User: How can a nanobody grip a sheet where hydrophobic side chains lie among many charged ones? The target is 3-hydroxyacyl-ACP dehydratase from Arcobacteraceae.

Target: MNLPHQAPIRFAKEIIDKGENFFIIKCSFPYIPTLPMISEAAAQSSAAFAQDNKEPIIGFLVSLKNIEKISEFTKEDYQIIISKSFNFGNMTEYKFEVSDEYTIYAKGELTIAFKTN

Starting nanobody: DVQLVESGGGLVQPGGSLRLSCAYSGSILSVFLTDWYRQAPGKERELVAGISSDGTNYADSTNYADSVKGRFTISRDSAKNTVYLQMNSLKPEDTAVYYCNAVILGRSPWRQYWGQGTQVTVSS

Computed backbone of the complex, before any changes:
Amino acid sequence: MNLPHQAPIRFAKEIIDKGENFFIIKCSFPYIPTLPMISEAAAQSSAAFAQDNKEPIIGFLVSLKNIEKISEFTKEDYQIIISKSFNFGNMTEYKFEVSDEYTIYAKGELTIAFKTN
Amino acid sequence: DVQLVESGGGLVQPGGSLRLSCAYSGSILSVFLTDWYRQAPGKERELVAGISSDGTNYADSTNYADSVKGRFTISRDSAKNTVYLQMNSLKPEDTAVYYCNAVILGRSPWRQYWGQGTQVTVSS
Repeated sequence: MNLPHQAPIRFAKEIIDKGENFFIIKCSFPYIPTLPMISEAAAQSSAAFAQDNKEPIIGFLVSLKNIEKISEFTKEDYQIIISKSFNFGNMTEYKFEVSDEYTIYAKGELTIAFKTN
Repeated sequence: DVQLVESGGGLVQPGGSLRLSCAYSGSILSVFLTDWYRQAPGKERELVAGISSDGTNYADSTNYADSVKGRFTISRDSAKNTVYLQMNSLKPEDTAVYYCNAVILGRSPWRQYWGQGTQVTVSS
């Protein structure tokens, strides 16, 4: 059986809602996710903050901290709410929480380093 | 159902102070962030201050519009059901309707909630 090379897996699917300081992102996984997969989805969700830029902005996940699993993951579809918490030079720290309808599954912080112009 | 109720607005002289409160009510599982916005007549609504809760292991994160830094302070009480905006050294330019906005997980999935607003008037 041949295993094809796959395109990068995108878990963050669409913006459900937004305000000036936050986005709520629909996230879907091919199977019940692990905490690292959840953290990757949160990092992908941070890209929503760059969607209005006139020039492309490239960001790299440089750290995860205070990642906490609160409940067992039992579904393949989640919402991630994400906001900016701190800017530091070319880096931005984001806070996120992962939930479905009434259950909080995880939370944490992540830092994205942006390529400067 | 979740509701936000602002209070504490009123008429104050330039240089005076007011303390606004935003109280959450209803079935609340989590509050991700709470922001204060203001809208003066004929102007767009603007973010004034925000606070986000990082749970028991983190300090609250705050941010402010440049026009209010050093004069306004946002804070949350220990019960986490009320957010305050302490407004000092008020100027006529601060006259606006102030709105509380929060992102809350309750009986519904994460949603934005808005209060009805409280009027702040700075005039002699």

Model: It has to cover the hydrophobic surface without burying charges that lack partners. All structures and binding effects here are computed, and would need experiments to confirm them. Numbering is sequential along each chain, not an antibody scheme. Each candidate mutates the template, the best nanobody so far.

User: What about alanine in place of Leu33 and glutamine in place of Ser53?

Model: Leu33 rests on target Phe22, and Ser53 makes a backbone hydrogen bond to target Lys95. The pair is predicted to weaken binding. No reliable pose emerges, though alanine may cover Phe22 poorly.

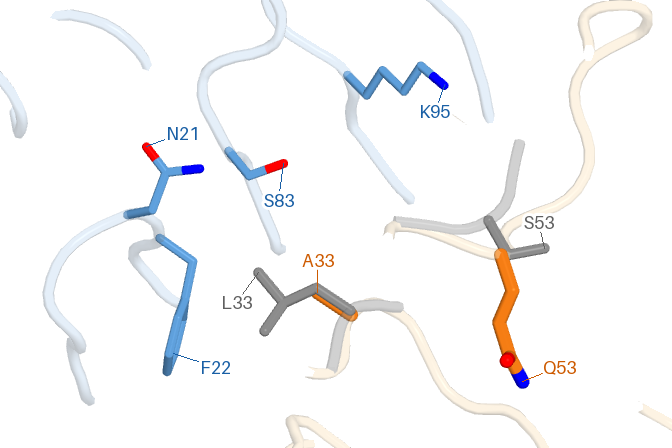
Alanine in place of Leu33 and glutamine in place of Ser53, with old side chains gray, new ones orange, and target residues, including Phe22 and Lys95, blue. Only one of the repeated predictions is pictured each time, with dashes for its possible hydrogen bonds; the description keeps to bonds found in a majority of the models.

User: Lysine in place of Leu29, with aspartate in place of Ser30?

Model: Leu29 grazes target Tyr102 and Ile104, while Ser30 touches Ile104 and hydrogen-bonds to target Glu97. The modelled interaction gets weaker. The pose is uncertain, but aspartate could repel Glu97.

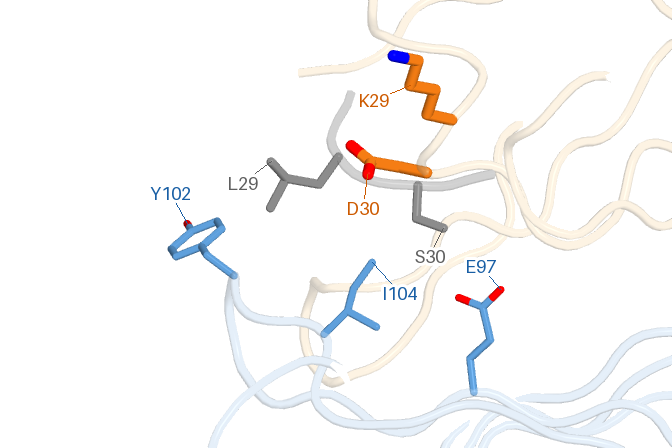
Lysine in place of Leu29 and aspartate in place of Ser30, overlaid on the template's pose near target Glu97, Tyr102 and Ile104.

User: Aspartate in place of Ser53, tyrosine in place of Val103 and serine in place of Gln112?

Model: Ser53 bonds to target Lys95, and Val103 contacts target Phe22 and Ile81. Gln112 also touches Phe22 and hydrogen-bonds to target Asp17 and the Lys18 backbone. This candidate is less likely to bind, by the model, and has no dependable pose. Tyrosine may be too bulky, or serine too short.

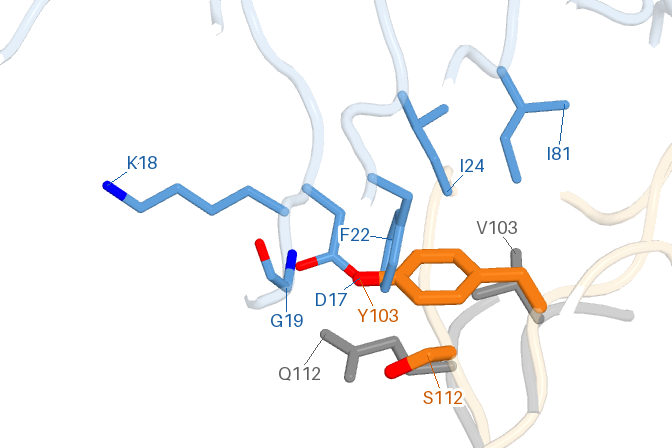
Tyrosine in place of Val103 and serine in place of Gln112, overlaid on the template's pose near target Asp17, Phe22 and Ile81.

User: Tyrosine in place of Phe32 and leucine in place of Gln112?

Model: Phe32 lies across two target strands, Ile81 to Ser83 and Lys95 to Glu97, and Gln112 bonds to target Asp17 and Lys18. Binding is predicted to weaken. The placement is unclear, but leucine cannot keep glutamine's side-chain hydrogen bonds.

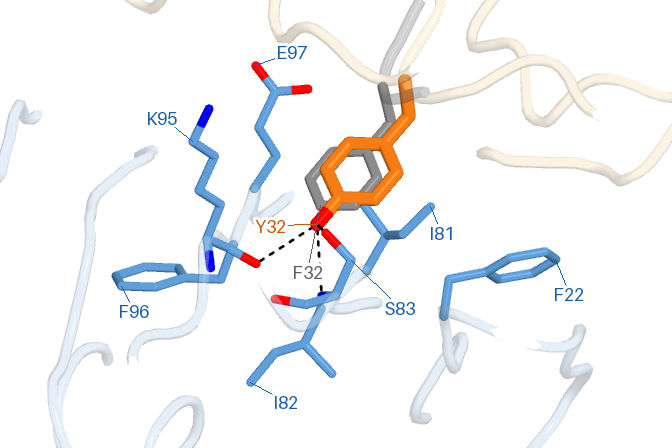
Tyrosine in place of Phe32, by target Ile81, Lys95 and Phe96.

User: Arginine in place of Leu29, isoleucine in place of Gly106 and glutamate in place of Pro109?

Model: All three meet one target loop: Leu29 skims Tyr102 and Ile104, Gly106 skims Glu101, and Pro109 leans on Glu101. The modelled interaction weakens, with no trustworthy pose. Repulsion between the glutamates is one possibility.

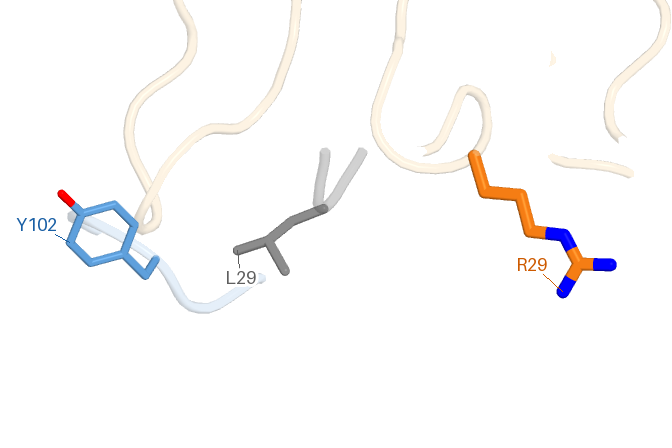
Arginine in place of Leu29, overlaid on the template's pose near target Tyr102.

User: Glutamate in place of Phe32, isoleucine in place of Val103 and arginine in place of Pro109?

Model: Phe32 and Val103 share target Ile81, and Pro109 contacts target Glu101. By the model, binding is less likely. The pose is unresolved, though burying a charge where the ring sits would probably be costly.

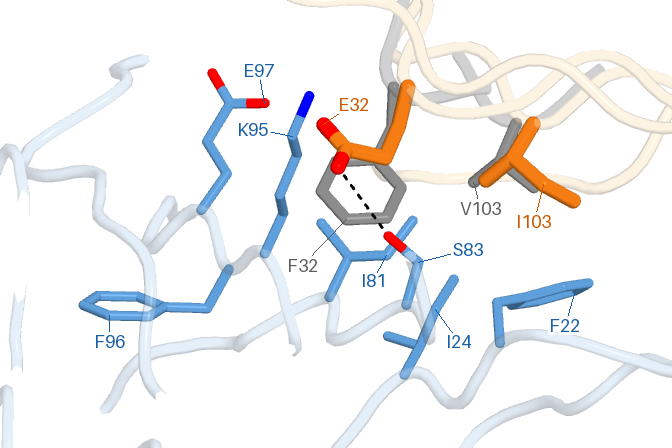
Glutamate in place of Phe32 and isoleucine in place of Val103, by target Phe22, Ile81 and Glu97.

User: Isoleucine in place of Ser53, phenylalanine in place of Gly106 and glutamate in place of Arg107?

Model: Ser53 bonds to target Lys95, Gly106 grazes target Glu101, and Arg107 has no steady partner. These mutations are predicted to weaken binding. No clear pose explains why, but added negative charge may suit the acidic target loop poorly.

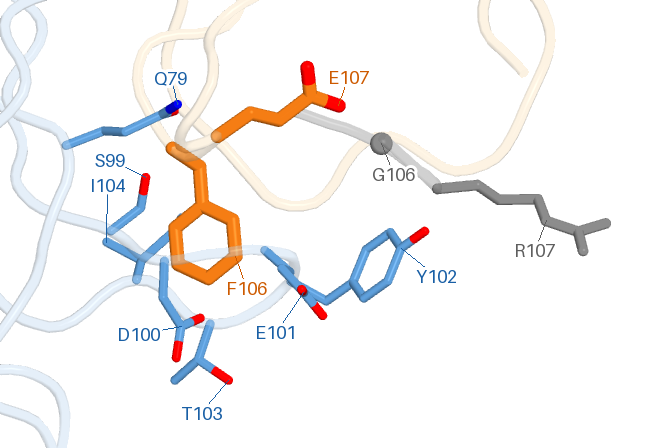
Phenylalanine in place of Gly106 and glutamate in place of Arg107, overlaid on the template's pose near target Asp100, Glu101 and Tyr102.

User: Glycine in place of Ser108 and arginine in place of Trp110?

Model: Ser108 brushes target Glu101. Trp110 covers target Ile24, Ile81 and Glu97 and hydrogen-bonds to Ser99. The modelled interaction gets far stronger, and this becomes the template.

Gly108 only skims target Glu101 and Tyr102, and Arg110 has no steady contact. However, binder Arg111 now touches target Ile24 and hydrogen-bonds to the Asp100 backbone. A more flexible, more positive loop may fit this acidic surface better, though neither mutation can be credited alone.

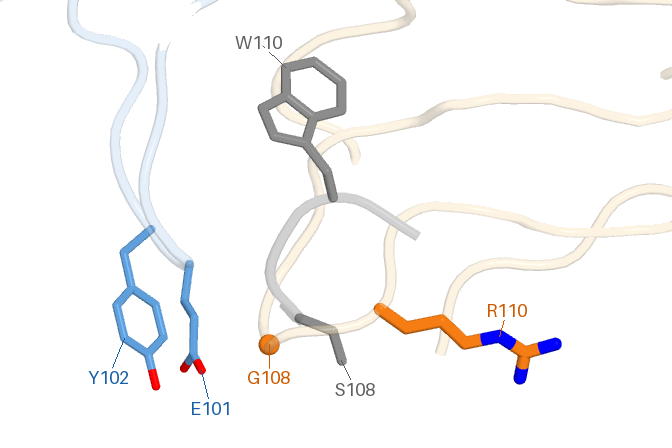
Glycine in place of Ser108 and arginine in place of Trp110, near target Glu101 and Tyr102, with the old binder overlaid on the new pose.

User: Leucine in place of Phe32 and phenylalanine in place of Tyr58?

Model: Phe32 still spans the two strands, while Tyr58 grazes target Lys95 in this template. The candidate is far less likely to bind, by the model, and lacks a reliable pose. Losing the broad ring at position 32 is the likelier cause.

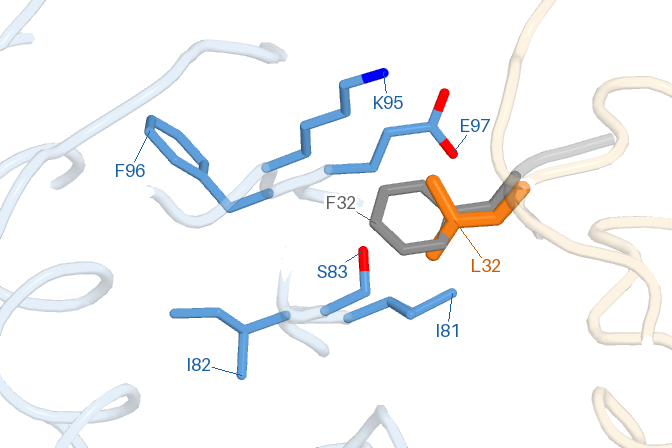
Leucine in place of Phe32, by target Ile81, Ser83 and Phe96.

User: Valine in place of Phe32 and lysine in place of Pro109?

Model: Phe32 covers the same strands, and Pro109 rests on target Glu101. Binding is predicted to weaken greatly. The geometry is uncertain, but valine is probably too small to replace the ring.

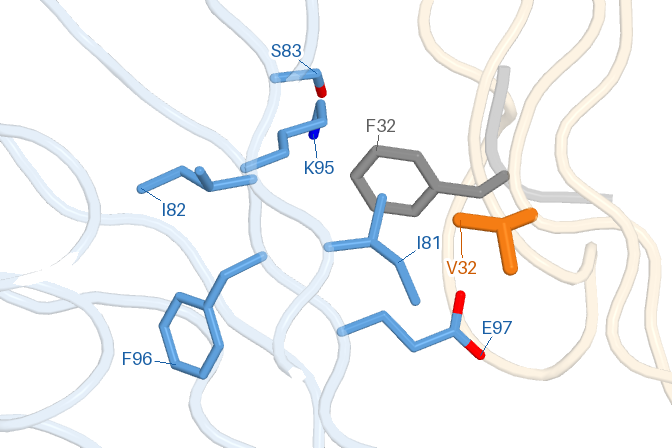
Valine in place of Phe32, by target Ile81, Lys95 and Glu97.

User: Phenylalanine in place of Leu29 and serine in place of Gly106?

Model: Leu29 lightly touches target Tyr102 and Ile104, as Gly106 does Glu101. The modelled interaction gets weaker. Both replacements make only marginal contact and binder Leu105 gains target Ser99, so the contacts do not explain the loss.

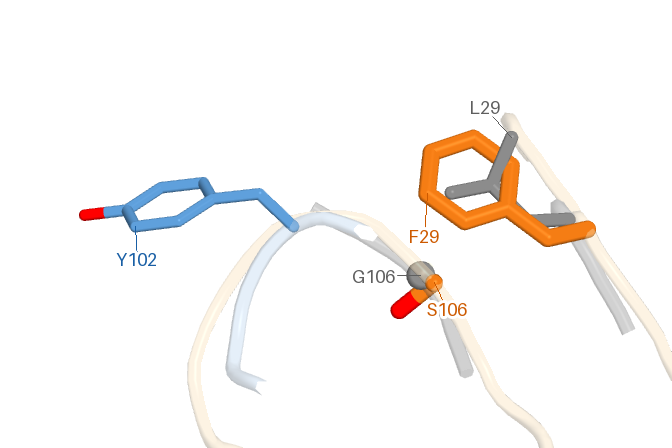
Phenylalanine in place of Leu29 and serine in place of Gly106, with target Tyr102.

User: Leucine in place of Tyr58 and asparagine in place of Arg111?

Model: Tyr58 grazes target Lys95, and Arg111 holds target Ile24 and the Asp100 backbone. Predicted binding is about the same, so the template stays. Leu58 meets target Asn66 and Glu109, while Asn111 keeps Ile24 and hydrogen-bonds to target Gln79. The exchanged contacts may balance out.

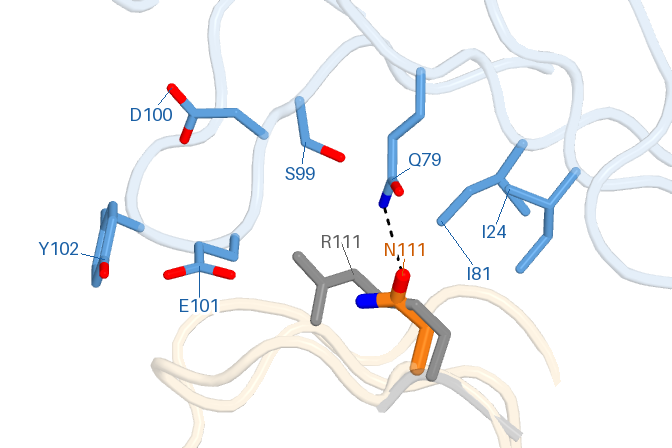
Asparagine in place of Arg111, by target Ile24, Gln79 and Asp100.

User: Aspartate in place of Ser52 and glutamate in place of Gly55?

Model: The originals just reach target Lys95 and Lys107, respectively. The modelled interaction hardly changes, and the template is kept. Binder Phe32 gains a backbone hydrogen bond to Lys95, but neither acid forms a salt bridge, which may be why they add little.

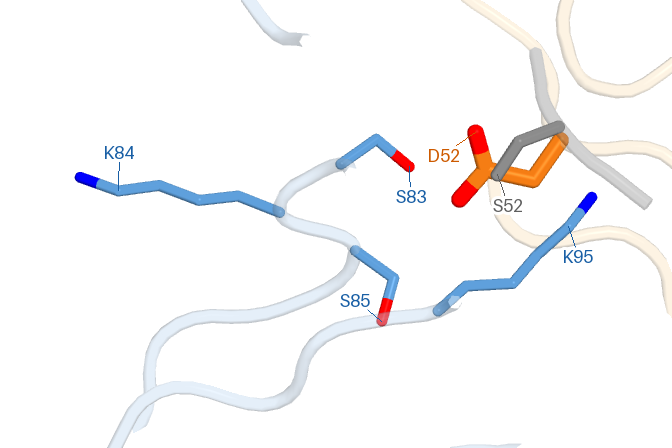
Aspartate in place of Ser52, by target Ser83, Ser85 and Lys95.

User: Tyrosine in place of Thr56 and alanine in place of Gly106?

Model: Thr56 skims target Glu68, and Gly106 target Glu101. By the model, binding is about as likely, so neither mutation is kept. Tyr56 remains marginal and Ala106 has no steady partner. Binder Leu105 and Arg107 gain contacts along target Glu101 to Thr103, without evident benefit.

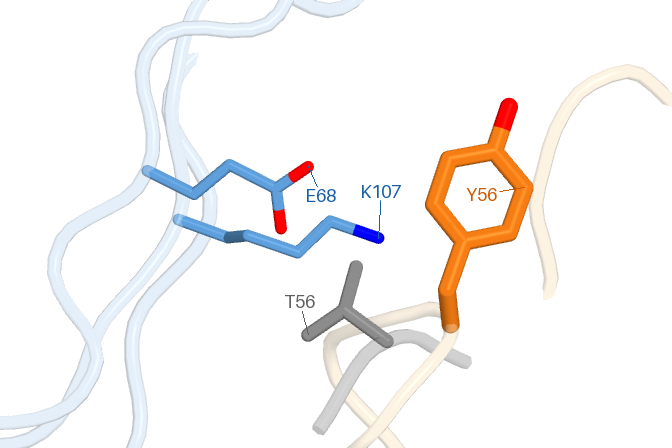
Tyrosine in place of Thr56, near target Glu68 and Lys107.

User: Asparagine in place of Leu29 and methionine in place of Asn101?

Model: Leu29 brushes target Tyr102 and Ile104, and Asn101 scarcely reaches target Phe22. The pair is predicted to strengthen binding and joins the template. Asn29 hydrogen-bonds to the Tyr102 backbone, Met101 settles against Phe22, and binder Leu105 adds contacts along target Glu101 to Thr103. Either the new polar bond or the fuller hydrophobic cover could account for the gain.

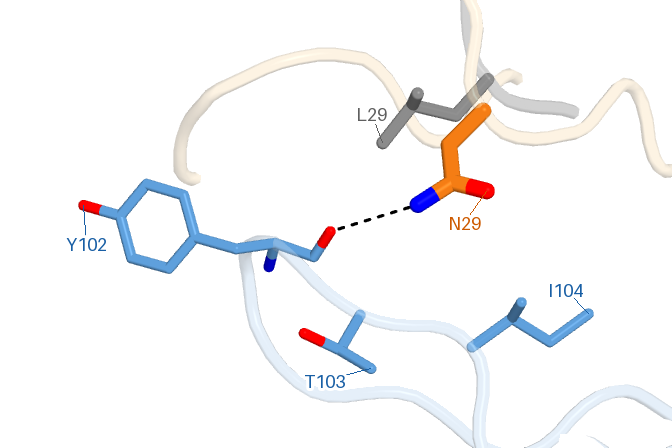
Asparagine in place of Leu29, by target Tyr102, Thr103 and Ile104.

User: Leucine in place of Tyr58, proline in place of Val103 and arginine in place of Pro109?

Model: Here Tyr58 contacts target Asn66, Val103 target Phe22 and Ile81, and Pro109 target Glu101. The modelled interaction gets stronger, and all three are carried forward.

The pose shifts. Pro103 keeps valine's partners, while Leu58 and Arg109 make only glancing contacts. Binder Arg110 now lies on target Ile24 and Ile81 and forms a salt bridge with Glu97, although binder Arg111 leaves Ile24 and binder Leu105 leaves target Ile104. Relocating the proline may reshape the loop to bring Arg110 in.

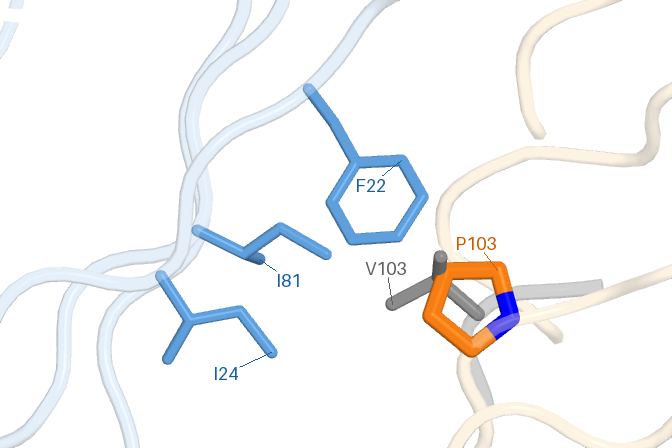
Proline in place of Val103, by target Phe22, Ile24 and Ile81.

User: Serine in place of Asp35, glutamine in place of Ser52 and methionine in place of Gly108?

Model: Asp35 hydrogen-bonds to target Asn21, Ser52 rests on target Lys95, and Gly108 grazes target Glu101 and Tyr102. Binding is predicted to weaken, so the template stands. Ser35 keeps the Asn21 bond, Gln52 adds hydrogen bonds to target Ser83 and Lys84, and Met108 stays peripheral. These contacts do not explain the decline, though losing glycine's flexibility might.

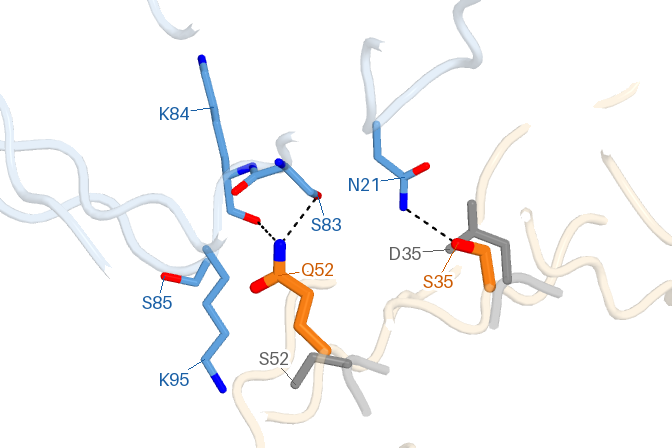
Glutamine in place of Ser52 and serine in place of Asp35, by target Asn21, Ser83 and Lys95.

User: Which design comes out best overall?

Model: The one carrying Asn29, Leu58, Met101, Pro103, Gly108, Arg109 and Arg110. By the model, it is far more likely to bind than the start, and its interface is confidently predicted.

Its sequence: DVQLVESGGGLVQPGGSLRLSCAYSGSINSVFLTDWYRQAPGKERELVAGISSDGTNLADSTNYADSVKGRFTISRDSAKNTVYLQMNSLKPEDTAVYYCMAPILGRGRRRQYWGQGTQVTVSS

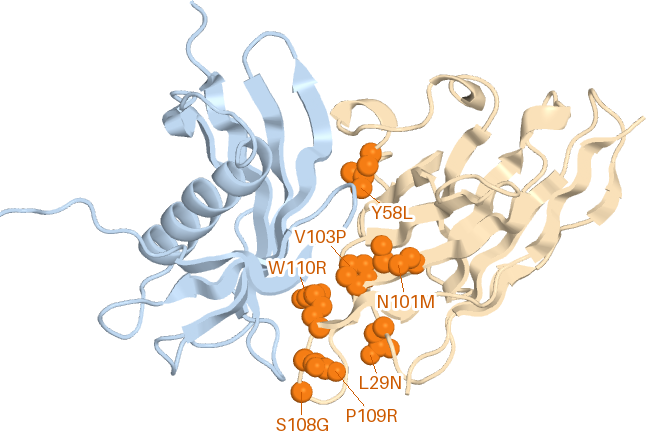
The whole final complex, with the target pale blue, the binder pale orange, and side chains that differ from the start as orange spheres.

User: What does this target want from a binder?

Model: The predictions favor phenylalanine at binder position 32, lying across the target strands, and nonpolar side chains at 33, 101 and 103 around target Phe22. Polar partners surround that core: binder Gln112 pairs with target Asp17 and the Lys18 backbone, binder Asp35 with target Asn21, and binder Asp54 with target Lys95. They also favor a loop with Gly108 and Arg110, where arginine can rest on the target's isoleucines while pairing with its Glu97.

The predictions argue against replacing binder Phe32 or Gln112, shrinking Leu33, or adding acids near target Glu97 and Glu101. Every candidate combines mutations, so these preferences for single positions remain inferences.